# Editing a nanobody against a DUF5615 domain-containing protein

Target, a DUF5615 domain-containing protein from Chromatiales: MKVLCDVHMPYRLVNQRRERGVDATHVNRILDGSETKDSEVAAFADANAMVLISKDRDFRDSHFLSGTPARLLRVTLGNLSNTALLALFEEHWDALACALAESPRYVELDSGGVIVFETTAHRTSW

Starting nanobody binder, numbered sequentially along its chain: QVQLVESGGGLVQAGGSLRLSCAASGSISRIFFMGWYRQAPGKERELVAAIALRRGITYYADSVKGRFTISRDNAKNTVYLQMNSLKPEDTAVYYCAALLRYRARMYWGQGTQVTVSS

This is the structural model for those sequences.
Amino acid sequence: MKVLCDVHMPYRLVNQRRERGVDATHVNRILDGSETKDSEVAAFADANAMVLISKDRDFRDSHFLSGTPARLLRVTLGNLSNTALLALFEEHWDALACALAESPRYVELDSGGVIVFETTAHRTSW
Amino acid sequence: QVQLVESGGGLVQAGGSLRLSCAASGSISRIFFMGWYRQAPGKERELVAAIALRRGITYYADSVKGRFTISRDNAKNTVYLQMNSLKPEDTAVYYCAALLRYRARMYWGQGTQVTVSS
Repeated sequence: MKVLCDVHMPYRLVNQRRERGVDATHVNRILDGSETKDSEVAAFADANAMVLISKDRDFRDSHFLSGTPARLLRVTLGNLSNTALLALFEEHWDALACALAESPRYVELDSGGVIVFETTAHRTSW
Repeated sequence: QVQLVESGGGLVQAGGSLRLSCAASGSISRIFFMGWYRQAPGKERELVAAIALRRGITYYADSVKGRFTISRDNAKNTVYLQMNSLKPEDTAVYYCAALLRYRARMYWGQGTQVTVSS
């Protein structure tokens, strides 16, 4: 499984997942960091068959409206310490990885755990 | 709009070296990312090396670290992949790819074959 963390995710998370054998990177390490537009991040993730990890609601909106990024994990936690965030990812990774093995897929992670959403077909108005 | 043209592929013995080139033309001032991908028969296409052009940040897949080097020329419209210590597992079609500012898609070259014989 390949993972791309957006600019707001900590480097410690990328490093933790790599230590567990995950092919993980960060937009600061492979793209233009915060100067990379959301649509460009999503296009890169999809071209590389990556799961995008983000806190940003705009990626959720584009996933459902436009189908990109095709695989999205949204962290819906507020101001959480890096240590607490890493502990949640350690606890729930097997469930996250299982859910995000399919594409398209939208998943949320909060303090209560993993929430998996069905991806609906693109709705067409007449 | 951008066109990407790869060159430098070929047949080489294991342990040998090749240098791939990717020449970009068209709207090249908008290019901010260039990468080399490869696809072996029956496998998915994988990113092997990339460069973010603004800051010159390089990325390498673990399978090629220490053996492959991505670089660009002074004109910033050509990138190279220096491939050293080649292994039969490196046999694939190699593709150049680019991302442009204000475009939500990856642009691809047509690919160049690299074959590493034992």

All structures and binding effects described here are computational predictions, not measurements.

## Round 1: L100R

The edit L100R puts a positive charge in the binder's CDR3, where leucine only grazes target E40. Predicted affinity is essentially unchanged, and the starting design is kept. Arginine also just brushes E40 and forms no salt bridge, which suggests that this position lies at the margin of the interface.

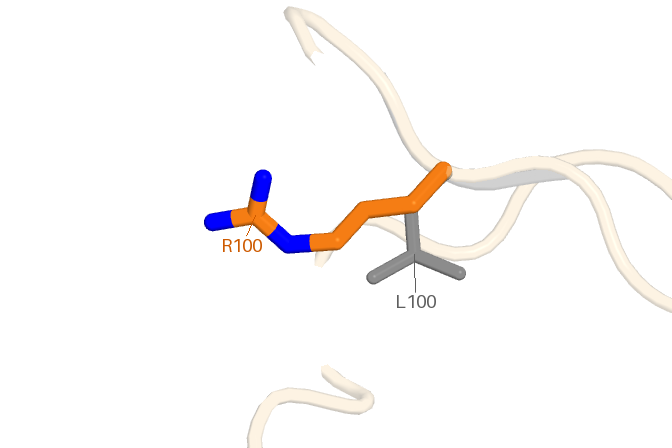
L100R, with the old side chain in gray and the new one in orange; target residues, blue in the close-ups, are too distant to be drawn here. These views use one predicted model apiece and draw its polar contacts as dashes; the discussion ignores those that don't recur across predictions.

## Round 2: F32S+R101H

F32S removes a CDR1 ring that rests against target D32, T36 and E40. R101H replaces a CDR3 arginine that forms salt bridges with target D32 and E40 and a hydrogen bond to the E35 backbone. Predicted affinity rises, and both edits are carried forward.

Binder S32 only skims D32 and E40, while H101 lies against target K37 and hydrogen-bonds to E40. In CDR2, R54 and R55 gain backbone hydrogen bonds to D32. Binder L99 loses contact with target F44, Y102 loses its backbone bond to E40, and K65 no longer sits near the like-charged target R18. Smaller side chains may let CDR2 settle onto the target's acidic loop, although neither edit can be credited alone.

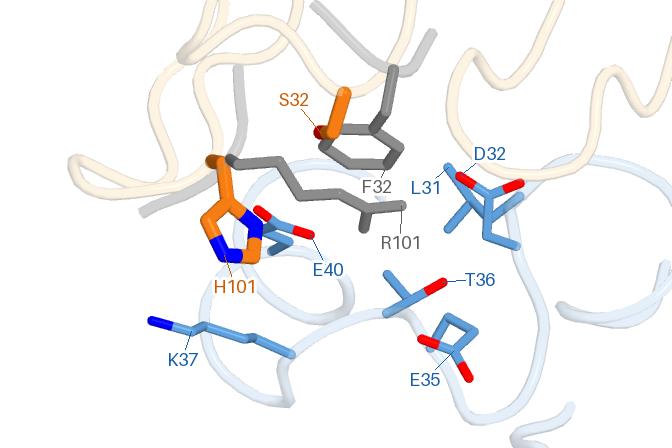
F32S+R101H beside target L31, D32, E35, T36, K37 and E40.

## Round 3: R55M+L100Y

Binder R55 makes a salt bridge with target E35, a hydrogen bond to S34 and a backbone bond to D32, while L100 grazes E40. With R55M+L100Y, predicted affinity falls sharply and no reliable complex is modelled. Methionine cannot supply arginine's charge or side-chain hydrogen bonds, a plausible cost beside an acidic loop, though the bulky tyrosine may also contribute. Both edits are dropped.

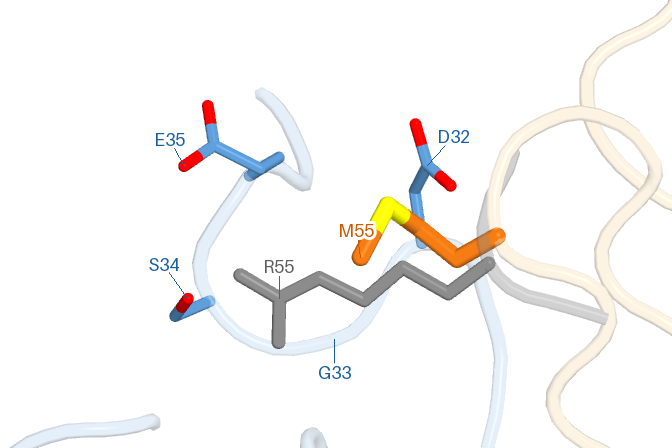
R55M beside target D32, G33, S34 and E35.

## Round 4: H101W

H101W enlarges the binder ring that lies against target K37 and hydrogen-bonds to E40. The variant scores far below the best design so far, and its placement on the target is uncertain. The larger ring may be hard to accommodate in CDR3 as it stands, but there are no dependable contacts to confirm this. H101 is retained.

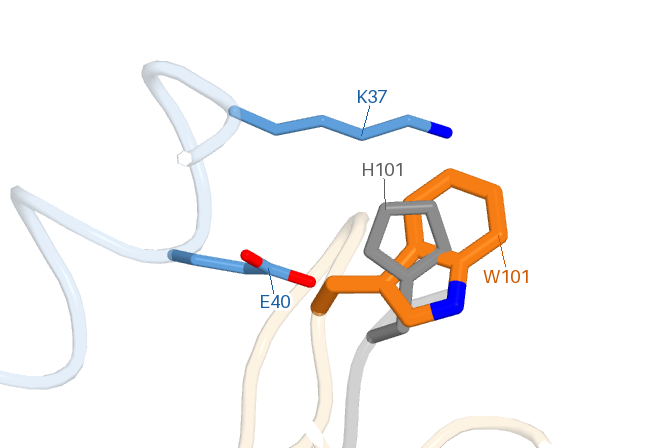
H101W near target K37 and E40, with the variant overlaid on the earlier design's pose.

## Round 5: Y59I+H101Q

Y59I changes a CDR2 tyrosine resting on target I30, and H101Q changes the histidine beside target K37 and E40. The pair is predicted to bind much more weakly, with no trustworthy binding arrangement, and is discarded. Each edit removes a flat ring, so lost packing at either site could be responsible.

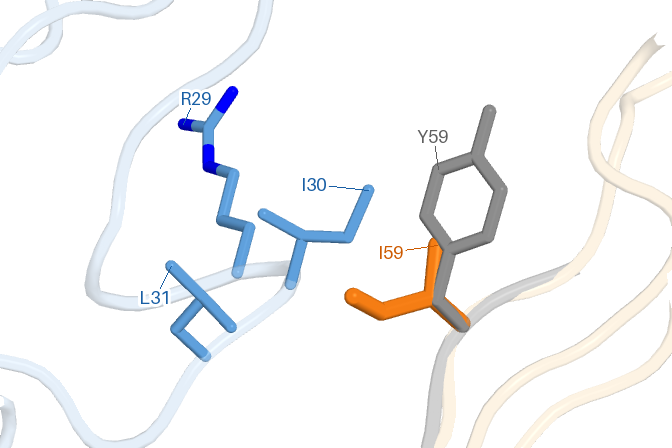
Y59I near target R29, I30 and L31, superimposed on the earlier design's pose.

## Round 6: F33Y+R55H

Binder F33, in CDR1, contacts the hydrophobic target residues L31 and F44, and R55 engages D32, S34 and E35. F33Y+R55H scores far below the best design so far and yields no convincing complex. Tyrosine adds a hydroxyl at a nonpolar contact, while histidine is shorter than arginine and mostly uncharged. Either could be costly, and neither is kept.

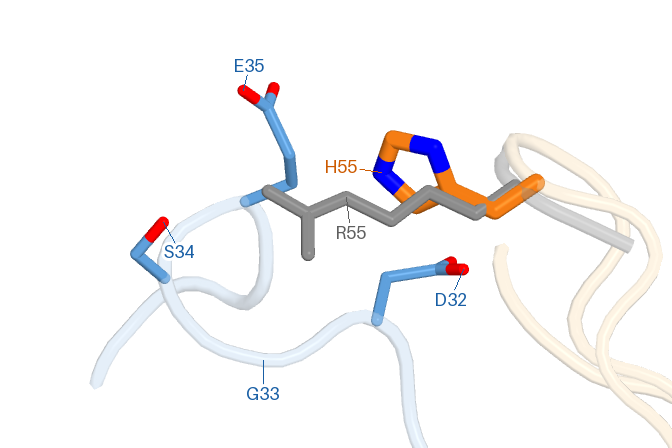
R55H near target D32, G33, S34 and E35, shown on the earlier design's pose.

## Round 7: R103D+M106F

R103D reverses a CDR3 charge that has no persistent target contact. M106F replaces a methionine touching target A47. The variant is predicted to bind more tightly and becomes the best design so far.

Binder F106 reaches both F44 and A47, while D103 still makes no lasting contact. Binder K65 returns to the vicinity of target R18. A rigid aromatic ring plausibly covers this hydrophobic helix surface better than methionine, but D103 could also help indirectly, through loop shape or overall charge.

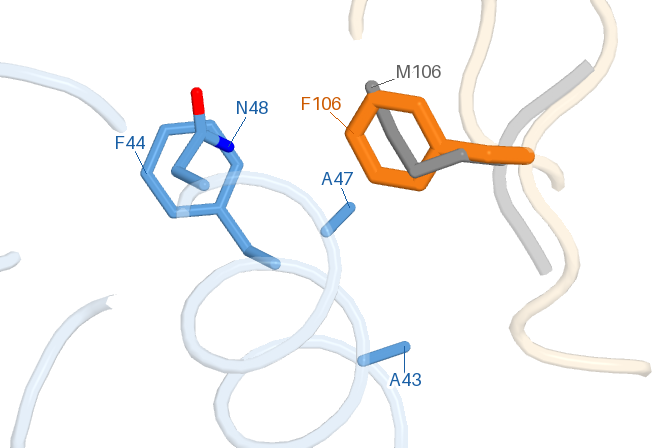
M106F beside target A43, F44, A47 and N48.

## Round 8: F33V+L53V

F33V+L53V shortens the binder side chain that meets target L31 and F44, along with a CDR2 leucine that brushes target D32. Predicted affinity falls steeply, and the binder has no well-defined position. Valine is probably too short to span L31 and F44, although L53V may share the responsibility. The edits are set aside.

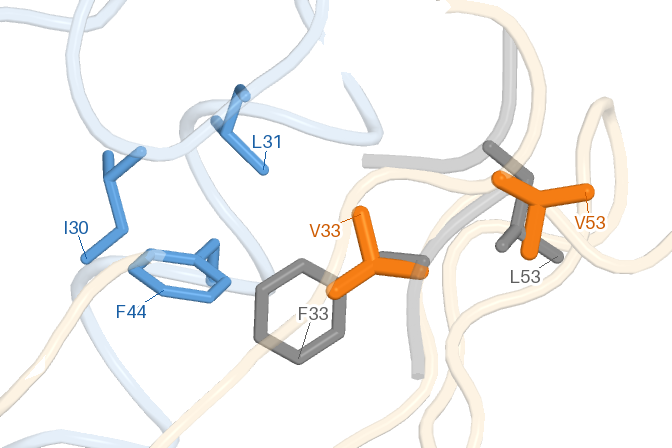
F33V+L53V with target I30, L31 and F44.

## Round 9: S32K

S32K places a long, positive side chain where the binder's serine lightly touches target D32 and E40. The variant scores below the best design so far, so serine stays.

Lysine gains a salt bridge with E40 and a hydrogen bond to the E35 backbone, and binder Y102 regains its backbone bond to E40. However, binder R54 and R55 both lose their backbone bonds to D32. As with the original phenylalanine, a large residue here seems to keep CDR2 from seating closely, which the added salt bridge does not offset.

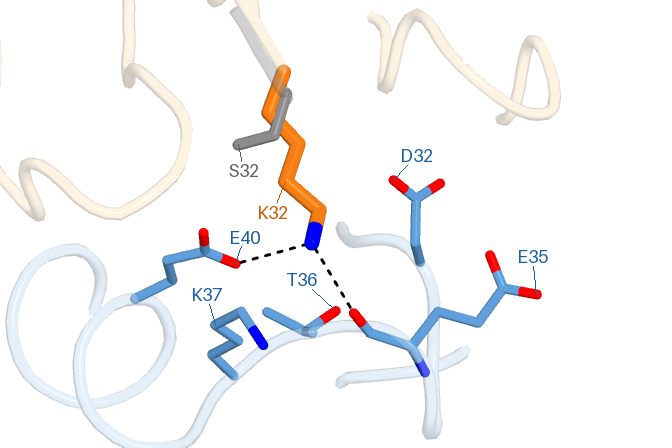
S32K among target D32, E35, T36, K37 and E40.

## Round 10: F33L+R54Y

F33L alters the binder's contact with target L31 and F44. R54Y replaces an arginine with a salt bridge to target E35 and a backbone bond to D32. Together they are predicted to bind far more weakly, without a credible docked structure, and are not adopted. Leucine is hydrophobic but lacks the ring's broad face, and tyrosine cannot pair charges with E35, so both are possible causes.

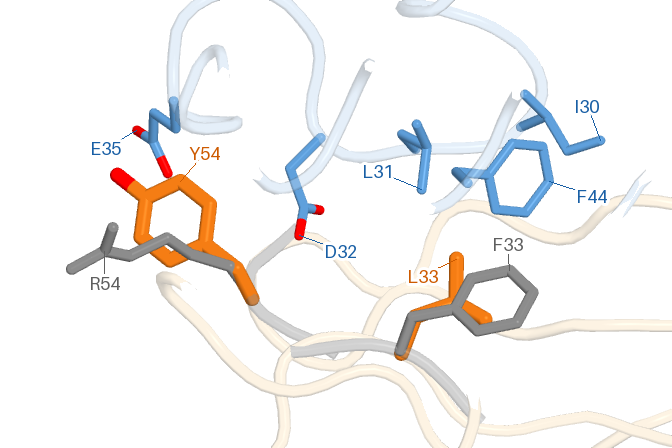
F33L+R54Y near target I30, L31, D32, E35 and F44, overlaid on the earlier design's pose.

## Round 11: R55H+Y102H

R55H returns, now paired with Y102H. Binder R55 contacts target D32 and forms a salt bridge with E35, whereas Y102 only grazes K37 and E40. Predicted affinity falls, and the best design so far stands.

H55 keeps the backbone bond to D32 and still lies against D32 and E35, but the salt bridge is gone. Binder R54 loses its own backbone bond to D32, and H102 brushes only K37. The missing charge is a likely cause, though Y102H is not tested separately.

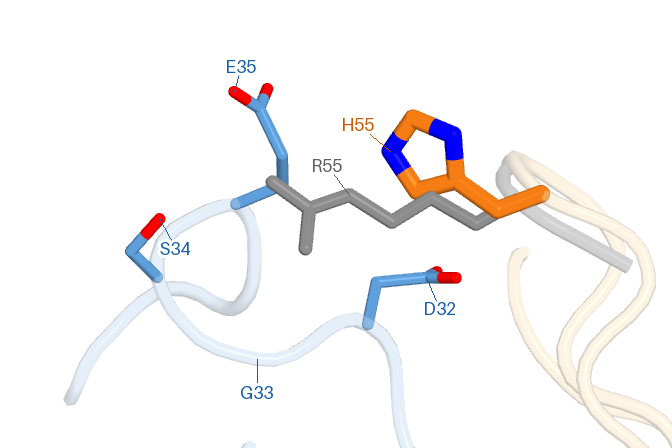
R55H beside target D32, G33, S34 and E35.

## Round 12: G56N+F106E

G56N adds a side chain to a CDR2 glycine that skims target D32, and F106E replaces the binder ring covering target F44 and A47. The variant scores far below the best design so far, with no dependable model of the complex, and is dropped. Glutamate would bring a charge onto a hydrophobic patch, and losing glycine may also strain the CDR2 turn.

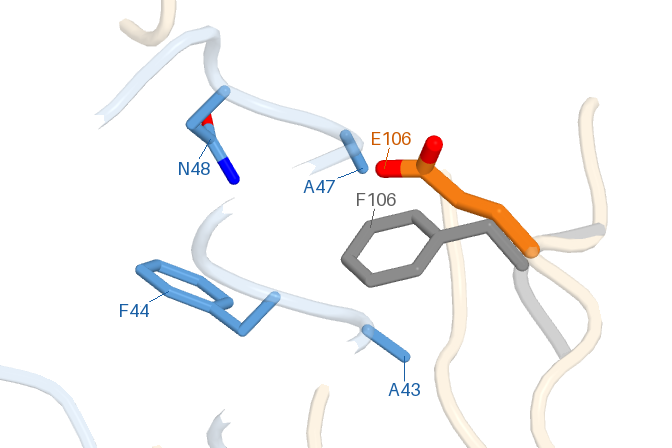
F106E near target A43, F44, A47 and N48, placed on the earlier design's pose.

## Round 13: S32N+A52M

S32N+A52M enlarges the binder serine near target D32 and E40 and the CDR2 alanine that sits against target L31. Predicted affinity falls by a wide margin, and the binding geometry is unresolved. Alanine's contact with L31 implies a narrow gap that methionine could overfill, while asparagine may crowd the acidic loop. Neither edit is retained.

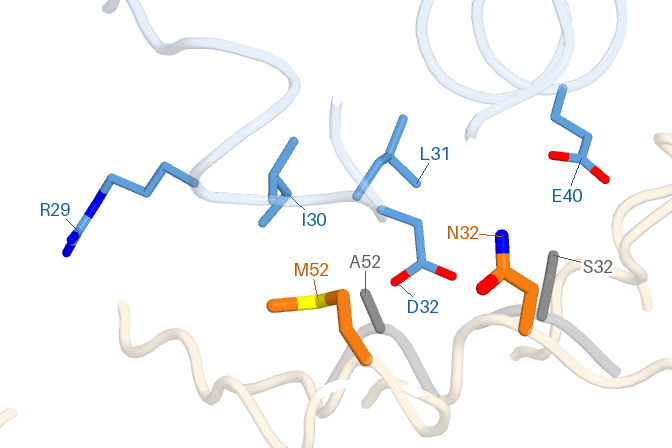
S32N+A52M with target R29, I30, L31, D32 and E40.

## Round 14: A52M+R54P

A52M, at the contact with target L31, is now combined with R54P, which changes the binder arginine bonded to target D32 and E35. This pair is predicted to bind much more weakly, finds no reliable placement and is discarded. Proline lacks both a positive charge and a backbone NH. Crowding by methionine fits this round and the previous one, but A52M is never tested alone.

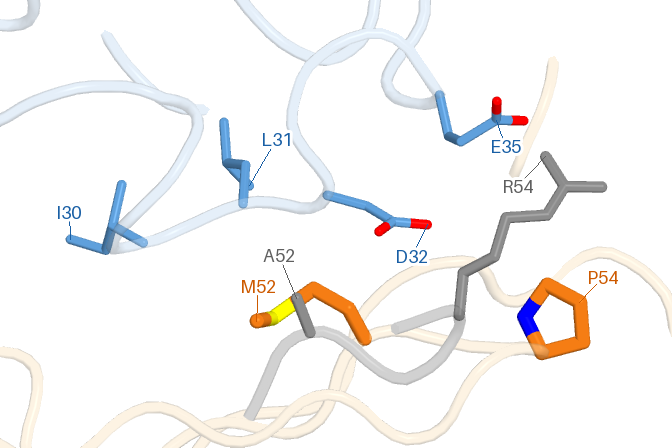
A52M+R54P with target I30, L31, D32 and E35.

## Round 15: I57P+L99F

Binder I57, in CDR2, rests against target R29, and L99, in CDR3, now lies against target E40. I57P+L99F scores far below the best design so far and gives no convincing bound structure. Proline may distort CDR2, and phenylalanine may be too bulky beside the target helix. The original residues stay.

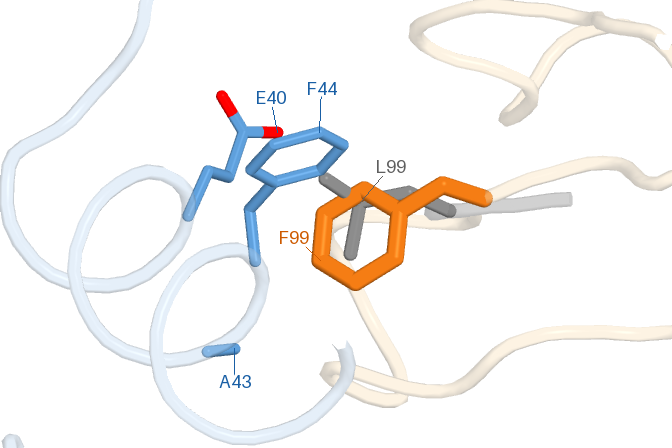
L99F near target E40, A43 and F44.

## Round 16: L53D+H101Y

L53D puts a negative charge where the binder brushes target D32, and H101Y changes the ring that meets target K37 and E40. Predicted affinity falls sharply, leaving the complex poorly defined, and the pair is dropped. Repulsion between binder D53 and target D32 is a reasonable explanation, so the result says little about tyrosine itself.

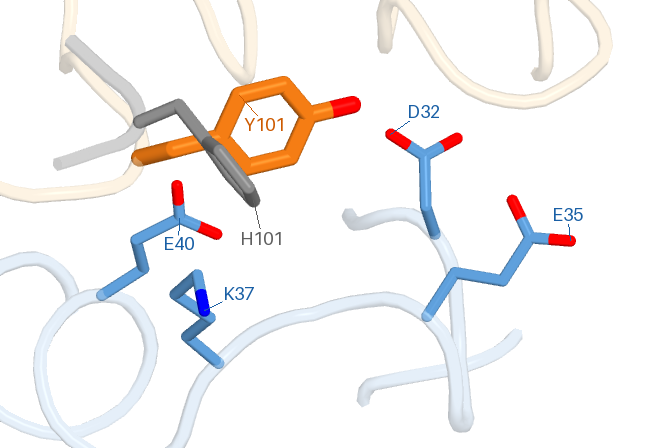
H101Y near target D32, E35, K37 and E40, superimposed on the earlier design's pose.

## Round 17: H101W

H101W is tried again, this time in a binder carrying D103 and F106. The histidine it replaces still touches target K37 and hydrogen-bonds to E40. The variant scores above the best design so far and takes its place.

Tryptophan lies against K37 and E40 without the hydrogen bond, and binder R54 gains salt bridges with D32 and E40. The broad ring may cover the aliphatic parts of K37 and E40 while leaving E40's charge available to R54. Since round 4 differs only in lacking R103D+M106F, the benefit appears to depend on one or both of those edits. The contacts do not show why.

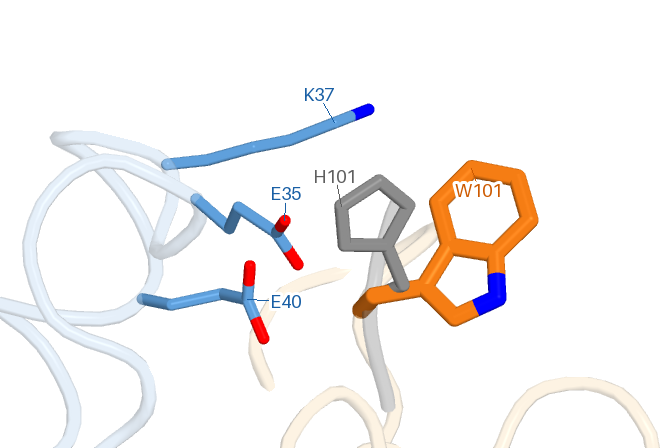
H101W beside target E35, K37 and E40.

## Round 18: T58S+L99I

T58S trims a CDR2 threonine that grazes target R29, and L99I reshapes the binder leucine lying against target E40. Although both edits are conservative, the variant is predicted to bind far more weakly and is not kept.

S58 still brushes R29, but I99 contacts F44 instead of E40. Binder L47 also gains contact with F44, while I57 loses R29 and W101 loses E40. Isoleucine's branching near the backbone may shift how the binder sits, though a role for T58S cannot be excluded.

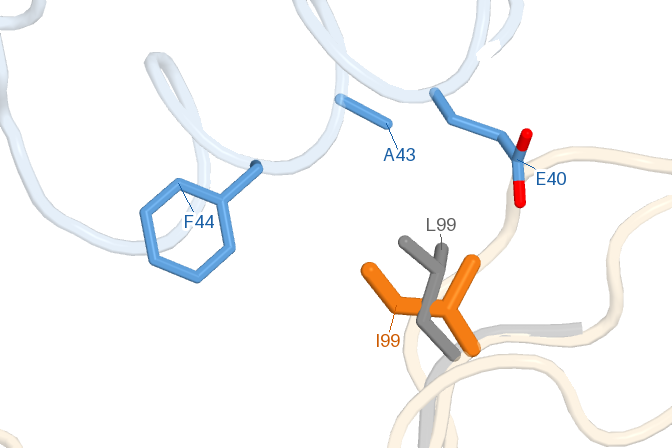
L99I near target E40, A43 and F44.

## Final design

The best design overall comes from round 17 and differs from the start by F32S+R101W+R103D+M106F. Its predicted affinity is far higher than the starting nanobody's, and its interface is modelled with confidence.

Final sequence: QVQLVESGGGLVQAGGSLRLSCAASGSISRISFMGWYRQAPGKERELVAAIALRRGITYYADSVKGRFTISRDNAKNTVYLQMNSLKPEDTAVYYCAALLWYDARFYWGQGTQVTVSS

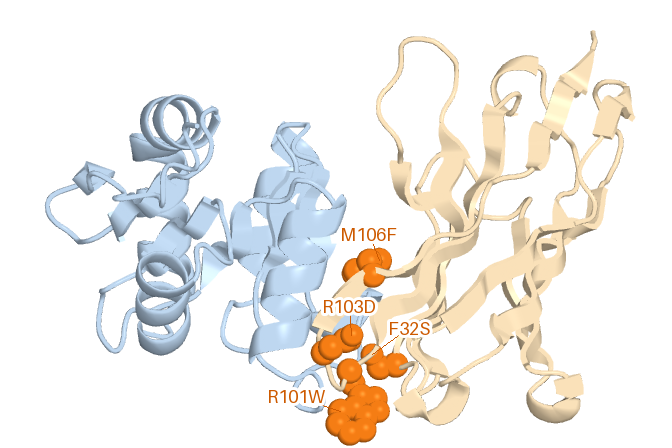
The whole final complex, with the target in pale blue, the binder in pale orange and the side chains that differ from the start as orange spheres.

## What the target wants from a binder

At the acidic patch formed by target D32, E35 and E40, the predictions favor arginines at binder positions 54 and 55, which supply salt bridges while their backbone bonds to D32. They also favor a small residue at binder position 32, where serine hydrogen-bonds to E40 in the final model and appears to leave room for CDR2.

At the hydrophobic surface of target L31, F44 and A47, they favor phenylalanine at binder positions 33 and 106 and a compact alanine at 52. Binder W101 suits target K37 and E40, but only in the design that also has D103 and F106, and L99 is best left beside E40. Supporting contacts join binder I57 to target R29, L47 and Y59 to I30, Y37 to N48, D62 to R18, and A104 to S39.

The predictions argue against a long side chain at binder position 32, even one that adds a salt bridge. On the weaker evidence of paired edits, they also disfavor removing the CDR2 arginines, putting proline in that loop, enlarging A52, replacing F33, and placing acidic residues beside target D32 or F44.